User: The target is a beta-glucosidase from Chloroflexota.

Target sequence: MHNIGLNAYRFSVSWPRVLPTGRQQVNTKGLDFYDRLVDELLKYDIQPALTLYHWDLPEALQQRGGWKVRETAYAFAEYADLLSRQLGDRVKWWMTLNEP

Starting minibinder: HYEVIINISPDPPEPLPVSDGTVFIDLGDDSGDEALERFAREVYPDDPDLQEALAEMLIEVLKVFRRQWRANAREVSV

Computed backbone of the complex, before any changes:
Amino acid sequence: MHNIGLNAYRFSVSWPRVLPTGRQQVNTKGLDFYDRLVDELLKYDIQPALTLYHWDLPEALQQRGGWKVRETAYAFAEYADLLSRQLGDRVKWWMTLNEP
Amino acid sequence: HYEVIINISPDPPEPLPVSDGTVFIDLGDDSGDEALERFAREVYPDDPDLQEALAEMLIEVLKVFRRQWRANAREVSV
Repeated sequence: MHNIGLNAYRFSVSWPRVLPTGRQQVNTKGLDFYDRLVDELLKYDIQPALTLYHWDLPEALQQRGGWKVRETAYAFAEYADLLSRQLGDRVKWWMTLNEP
Repeated sequence: HYEVIINISPDPPEPLPVSDGTVFIDLGDDSGDEALERFAREVYPDDPDLQEALAEMLIEVLKVFRRQWRANAREVSV
């Protein structure tokens, strides 16, 4: 079996699945799902490419003003920090936003 | 389509296929902040407040990713 032409897989992480309110409190089961996904892709020699945000703003942040307020920007950076610490040794290509 | 693709590895794999409107940032050079400001102007050409908000948010994420890039560089060097 040849691996010709297949070397990367793009997937999106659900922000509220990992940080249900958008910051601070981690849903470890959600984070563990993505951790196992990354390991599975690497097992088959597929490069993971991770998108942080695809239309999934946590409801608590939406209610406090969404992308109109600075808190959301700082929460996004906190979310990026969590994921990069957990997965950054194995995931090398990161996309921040899709179609902003 | 608009997206920003960031490599957080000092020894990156093959580049991903890209479309028009994609910005690549390699954290091995210092041009990332200016590239994100230019990207924000392209996404919201008529709204300076949205340009600033998008650029500021992405630059904060870039700071986070520089820390991880440095951590990855230490792992490779050992």

Expert: All structures and outcomes here, including which design counts as better, come from prediction rather than measurement.

User: The first step is E14P, in a binder loop where Glu14 only grazes the target's Trp93. What happens?

Expert: The predicted effect is negative, so the starting design remains the current lead. Pro14 rests against Trp93, but the binder's Ile5 and Phe24 lose that ring. Proline may stiffen the loop in a shape that suits its neighbors less well.

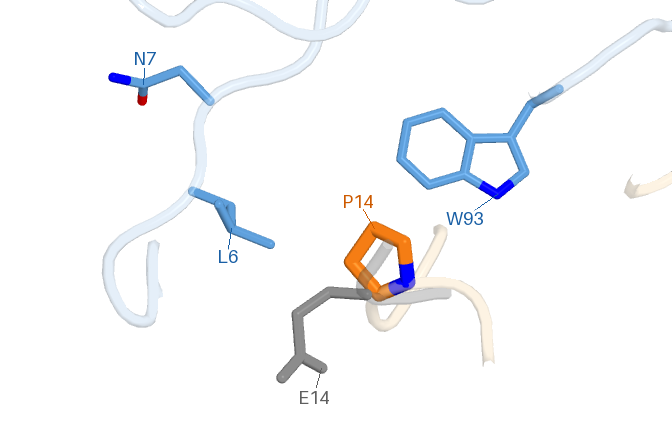
E14P near target Leu6, Asn7 and Trp93, with the old side chain gray, the new one orange and target residues blue. The close-ups each come from a single predicted structure, whose polar contacts are dashed; the text goes by what most predictions agree on, which may be fewer bonds.

User: What about Y2W with R67A? Binder Tyr2 pairs its backbone with target Glu99, while binder Arg67 forms a salt bridge with Asp81, close to the like-charged Arg85.

Expert: The pair is computed to be unfavorable and is dropped. Trp2 keeps the backbone bond and leans on Glu99, but Ala67 makes no lasting contact. Losing the salt bridge could be the cost, though neither swap is tested alone.

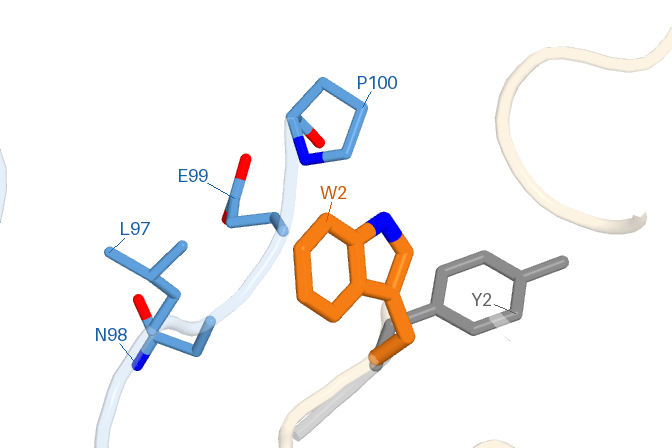
Y2W beside target Leu97, Asn98, Glu99 and Pro100.

User: Next come E3Y and M57L. Binder Glu3 forms a salt bridge with target Arg10, and Met57, in the binder's second helix, touches Trp67, Ala73, Phe76 and Leu97.

Expert: Together they have a negative predicted effect, and the lead stands. Tyr3 gives up Arg10 for a hydrogen bond to Asn98, while the shorter Leu57 no longer reaches Leu97. Either loss might be responsible.

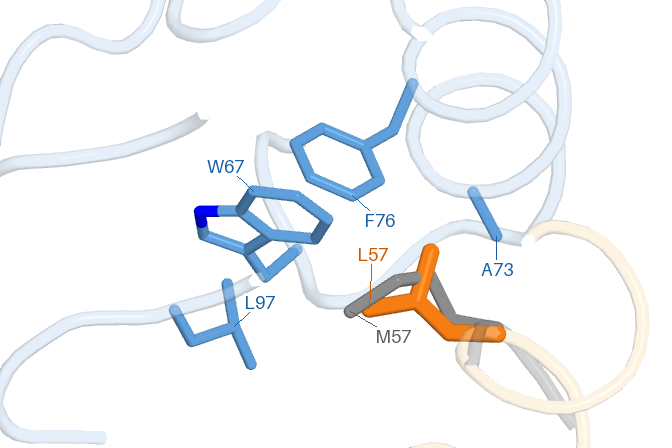
M57L among target Trp67, Ala73, Phe76 and Leu97.

User: And L16F with E56Y? The binder's loop residue Leu16 lies against target Trp93, and its Glu56 makes a salt bridge with Arg70.

Expert: The predicted effect is neutral, so neither is kept. Phe16 adds the target's Leu6, Arg10 and Ala49, and Tyr56 hydrogen-bonds to Arg70 and Tyr74. The added contact may merely offset losing the salt bridge and binder Glu60's hold on Tyr74.

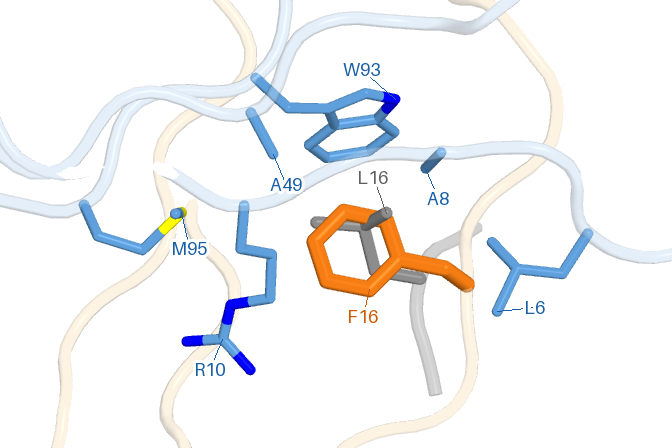
L16F with target Leu6, Ala8, Arg10, Ala49, Trp93 and Met95.

User: How does I6F fare? Ile6, in the binder's first strand, bonds backbone to backbone with target Trp94.

Expert: It is computed to be favorable and becomes the current lead. Phe6 retains the backbone bond and also sets its ring against Trp94. That aromatic contact probably reinforces the strand pairing, even though binder Tyr2 and Tyr44 lose hydrogen bonds elsewhere.

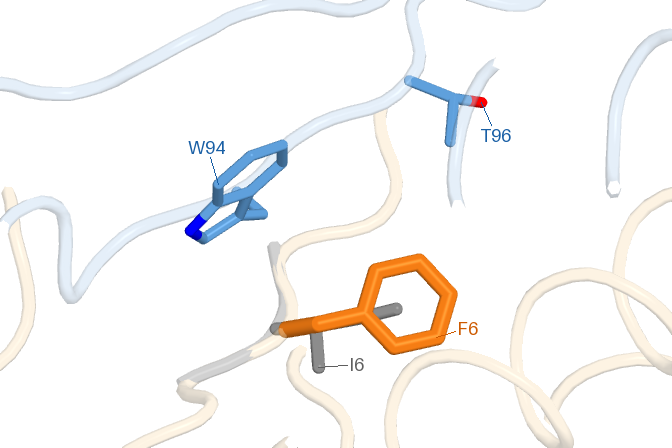
I6F next to target Trp94 and Thr96.

User: What does L16D do to that lead? Binder Leu16 sits against target Trp93.

Expert: Its predicted effect is positive, and Asp16 is carried forward. The aspartate has no persistent target contact, while binder Asn7 now meets Lys92. The contacts don't readily explain the gain; perhaps the loop settles better with a side chain that faces water.

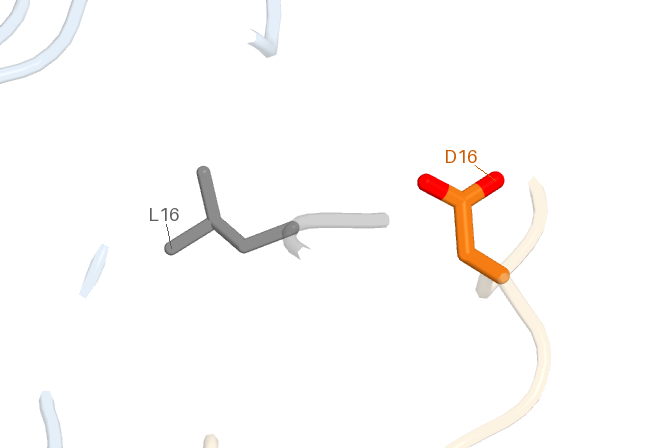
L16D, with the old binder laid onto the new pose and no target residue near enough to draw.

User: Now E3Q. Binder Glu3 has its salt bridge to target Arg10 and also touches Met95.

Expert: This swap is computed to be neutral, so Glu3 stays. Gln3 hydrogen-bonds to Arg10 and lies against Leu97. A polar partner for the arginine seems sufficient, even without a charge.

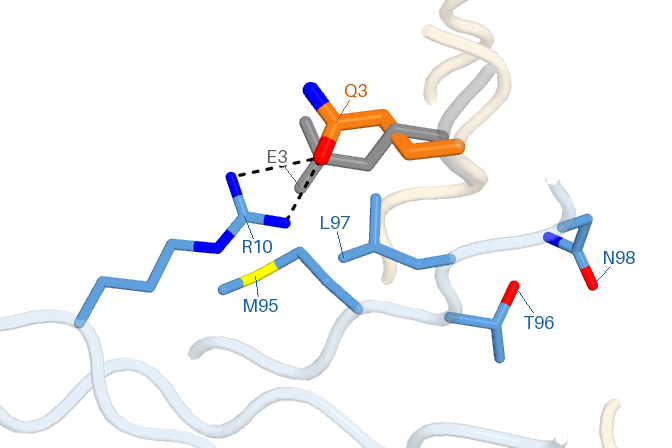
E3Q near target Arg10, Met95, Thr96, Leu97 and Asn98.

User: What about F65W, where the binder's helical Phe65 contacts target Ser84 and Trp94?

Expert: The predicted effect is strongly negative, and Phe65 is retained. Trp65 reaches Leu52, Ala80, Trp94 and Thr96 and hydrogen-bonds to Ala80's backbone. However, binder Val64 loses Ala80, and His1 loses its bond to Glu99. The larger ring may wedge the surfaces out of their fit.

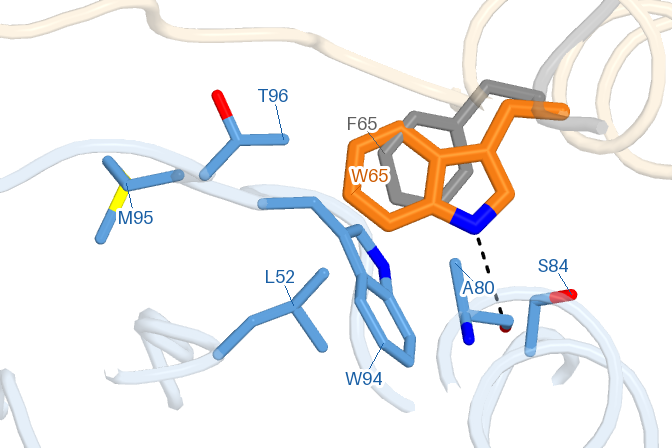
F65W amid target Leu52, Ala80, Ser84, Trp94, Met95 and Thr96.

User: The next step combines V61T and V64A. Binder Val61 touches target Phe76, and Val64 touches Ala77, Ala80 and Asp81.

Expert: The combination is computed to be favorable, and both swaps enter the lead. Thr61 only brushes the target helix, and Ala64 keeps just Asp81. Elsewhere, binder Phe65 gains Ala80, while Glu56 and Arg67 gain hydrogen bonds to Tyr74 and Ser84. Less bulk may let the helices seat better, but this step cannot divide the credit.

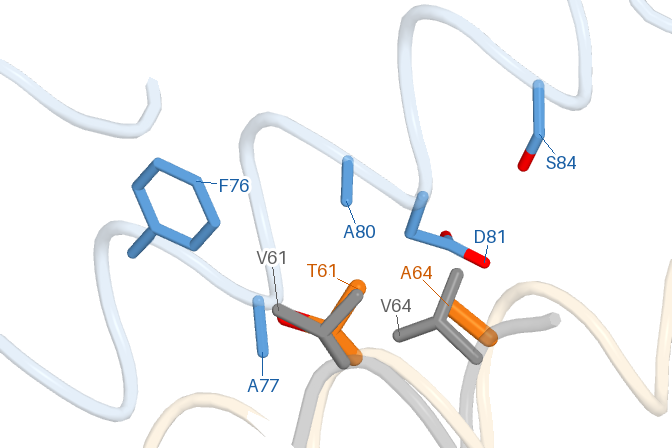
V61T and V64A facing target Phe76, Ala77, Ala80, Asp81 and Ser84.

User: And A64V alone? Binder Ala64 currently touches target Asp81.

Expert: The predicted effect is negative, so alanine stays. Val64 regains Ala77 and Ala80, but binder Tyr2 and Tyr44 slip off Pro100, and Phe39 leaves Asn98. With Thr61 present, then, the smaller residue is preferred, perhaps because branched valine shifts the whole binder. Threonine's own contribution remains unknown.

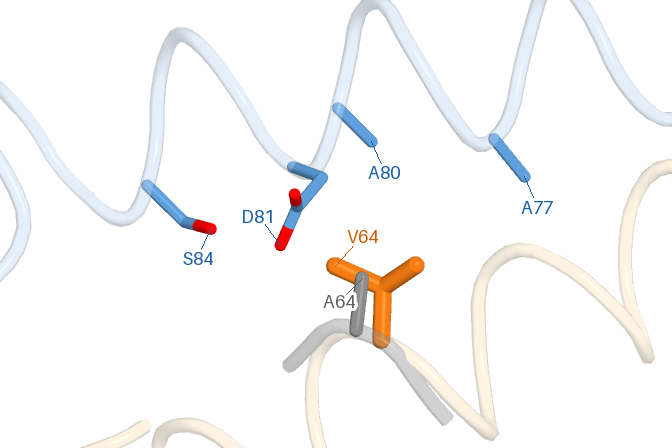
A64V opposite target Ala77, Ala80, Asp81 and Ser84.

User: What happens with A53I? Ala53, in the same binder helix, makes only glancing contact with target Trp67 and Ala73.

Expert: It comes out computationally neutral and is not adopted. Ile53 reaches Lys68 and Val69, while binder Tyr2 and Phe39 stop nestling against Asn98, and Leu58 leaves Thr96. The gains and losses appear to cancel.

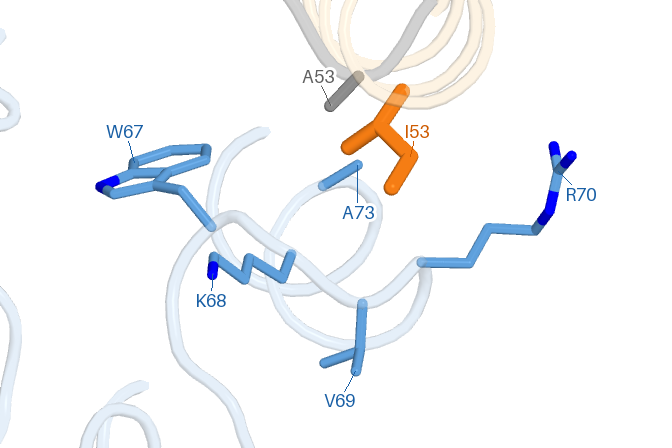
A53I near target Trp67, Lys68, Val69, Arg70 and Ala73.

User: Now I8Q. Just past the binder's first strand, Ile8 sits against target Gly88, Lys92 and Trp94, and bonds to Lys92's backbone.

Expert: That is computed to be highly unfavorable, leaving the lead unchanged. Gln8 preserves only the backbone bond, and binder Arg67 loses its salt bridge to Asp81. A polar amide is probably a poor filling for a nook lined by a tryptophan ring and lysine's carbon chain.

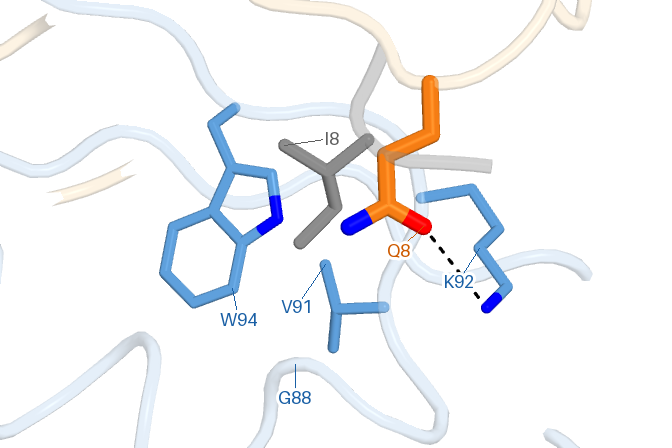
I8Q beside target Gly88, Val91, Lys92 and Trp94.

User: How about N7R together with A53I? Binder Asn7 contacts target Lys92 and Trp93, and Ala53 skims Trp67 and Ala73.

Expert: A large negative effect is predicted, and both are discarded. Ile53 again reaches Lys68 and Val69. Arg7 keeps Trp93 but loses Lys92, and binder Ile8 pulls away from Gly88 and Lys92. Since A53I alone is neutral, arginine is the likelier cause, possibly through its length or repulsion from the lysine.

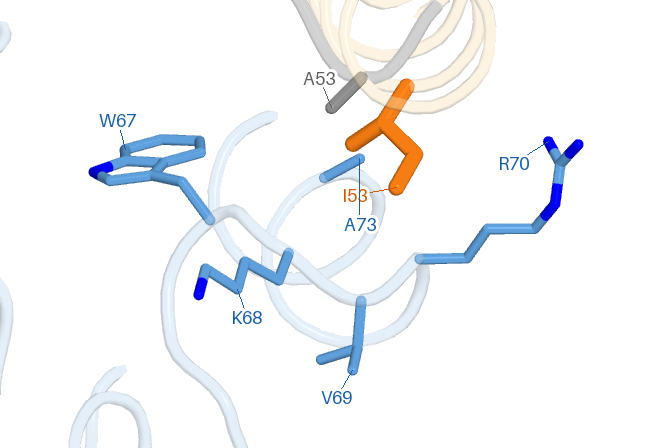
A53I with target Trp67, Lys68, Val69, Arg70 and Ala73.

User: Consider Y2Q with F6I. Binder Tyr2 now bonds to target Asn98's backbone and rests on Asn98 and Pro100. Phe6 has both backbone and ring contact with Trp94.

Expert: This pair is computed to be very unfavorable, so both aromatics stay. Gln2 merely grazes Glu99, and Ile6 keeps only its backbone bond. The earlier gain from I6F suggests that removing that ring contributes, but the share due to Y2Q is not isolated.

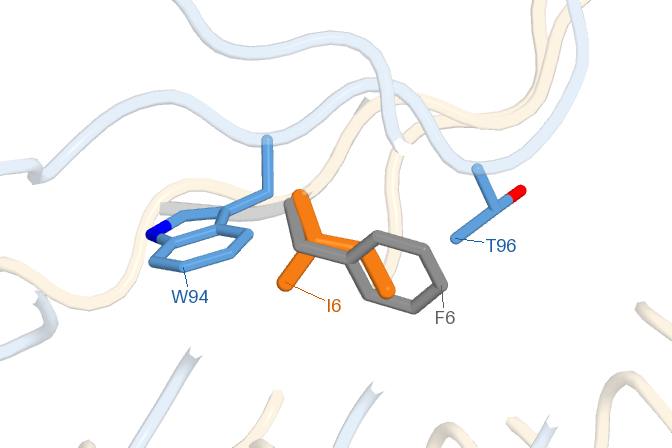
F6I alongside target Trp94 and Thr96.

User: What does D16L do, given that binder Asp16 has no regular partner on the target?

Expert: Its predicted effect is negative, and Asp16 remains. Leu16 touches the target's Ala49, Trp93 and Met95, and binder Pro12 and Pro13 gain contacts too, while Asn7 loses Lys92. This mirrors L16D: drawing the loop onto the target may disturb the neighboring strand.

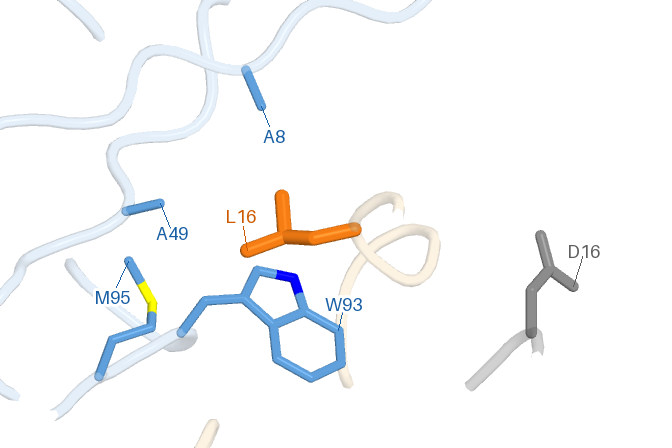
D16L, with the old binder laid onto the new pose, near target Ala8, Ala49, Trp93 and Met95.

User: And V4H? Val4, in the binder's first strand, pairs its backbone with target Thr96.

Expert: The swap is computed to be strongly unfavorable and is set aside. The prediction cannot place this binder reliably, so no new contacts can be trusted. Valine suits strands well, and a bulkier, polar histidine might disrupt the pairing or the binder's fold.

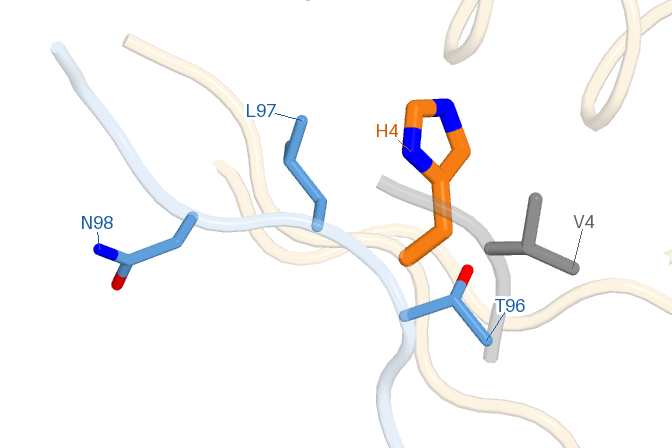
V4H near target Thr96, Leu97 and Asn98.

User: Which design is best overall?

Expert: It is the current lead, carrying I6F, L16D, V61T and V64A. It is computed to be far more favorable than the start, with a confidently predicted interface, though whether it really binds is unknown.

Final sequence: HYEVIFNISPDPPEPDPVSDGTVFIDLGDDSGDEALERFAREVYPDDPDLQEALAEMLIETLKAFRRQWRANAREVSV

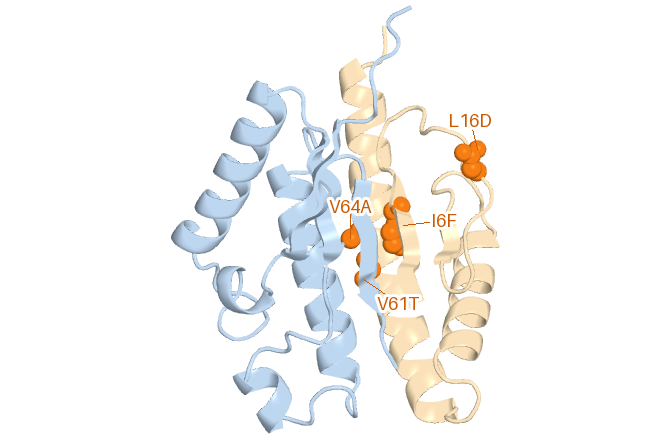
The whole final complex, with the target pale blue, the binder pale orange and side chains that differ from the start as orange spheres.

User: What does this target want from a binder?

Expert: The predictions favor a strand whose backbone pairs along the target from Lys92 to Asn98. On the binder, that means valine at 4, phenylalanine at 6 against Trp94, and hydrophobic isoleucine at 8. Position 3 accepts glutamate or glutamine facing Arg10, and asparagine suits 7. Tyr2 covers Asn98 and Pro100, though it is never changed alone.

They also favor a binder helix lying along the target's, with small Ala64 opposite Asp81 and Phe65 fitted among Ala80, Ser84 and Trp94. Met57 against Trp67 and Phe76, and salt bridges from Glu56 to Arg70 and Arg67 to Asp81, complete this face, although their individual worth is untested.

They disfavor extra bulk at binder positions 64 and 65, histidine at 4, glutamine at 8, proline at 14 and probably arginine at 7. At 16 they prefer aspartate, clear of the target, to leucine touching it, so added contact helps only when the rest of the interface still fits.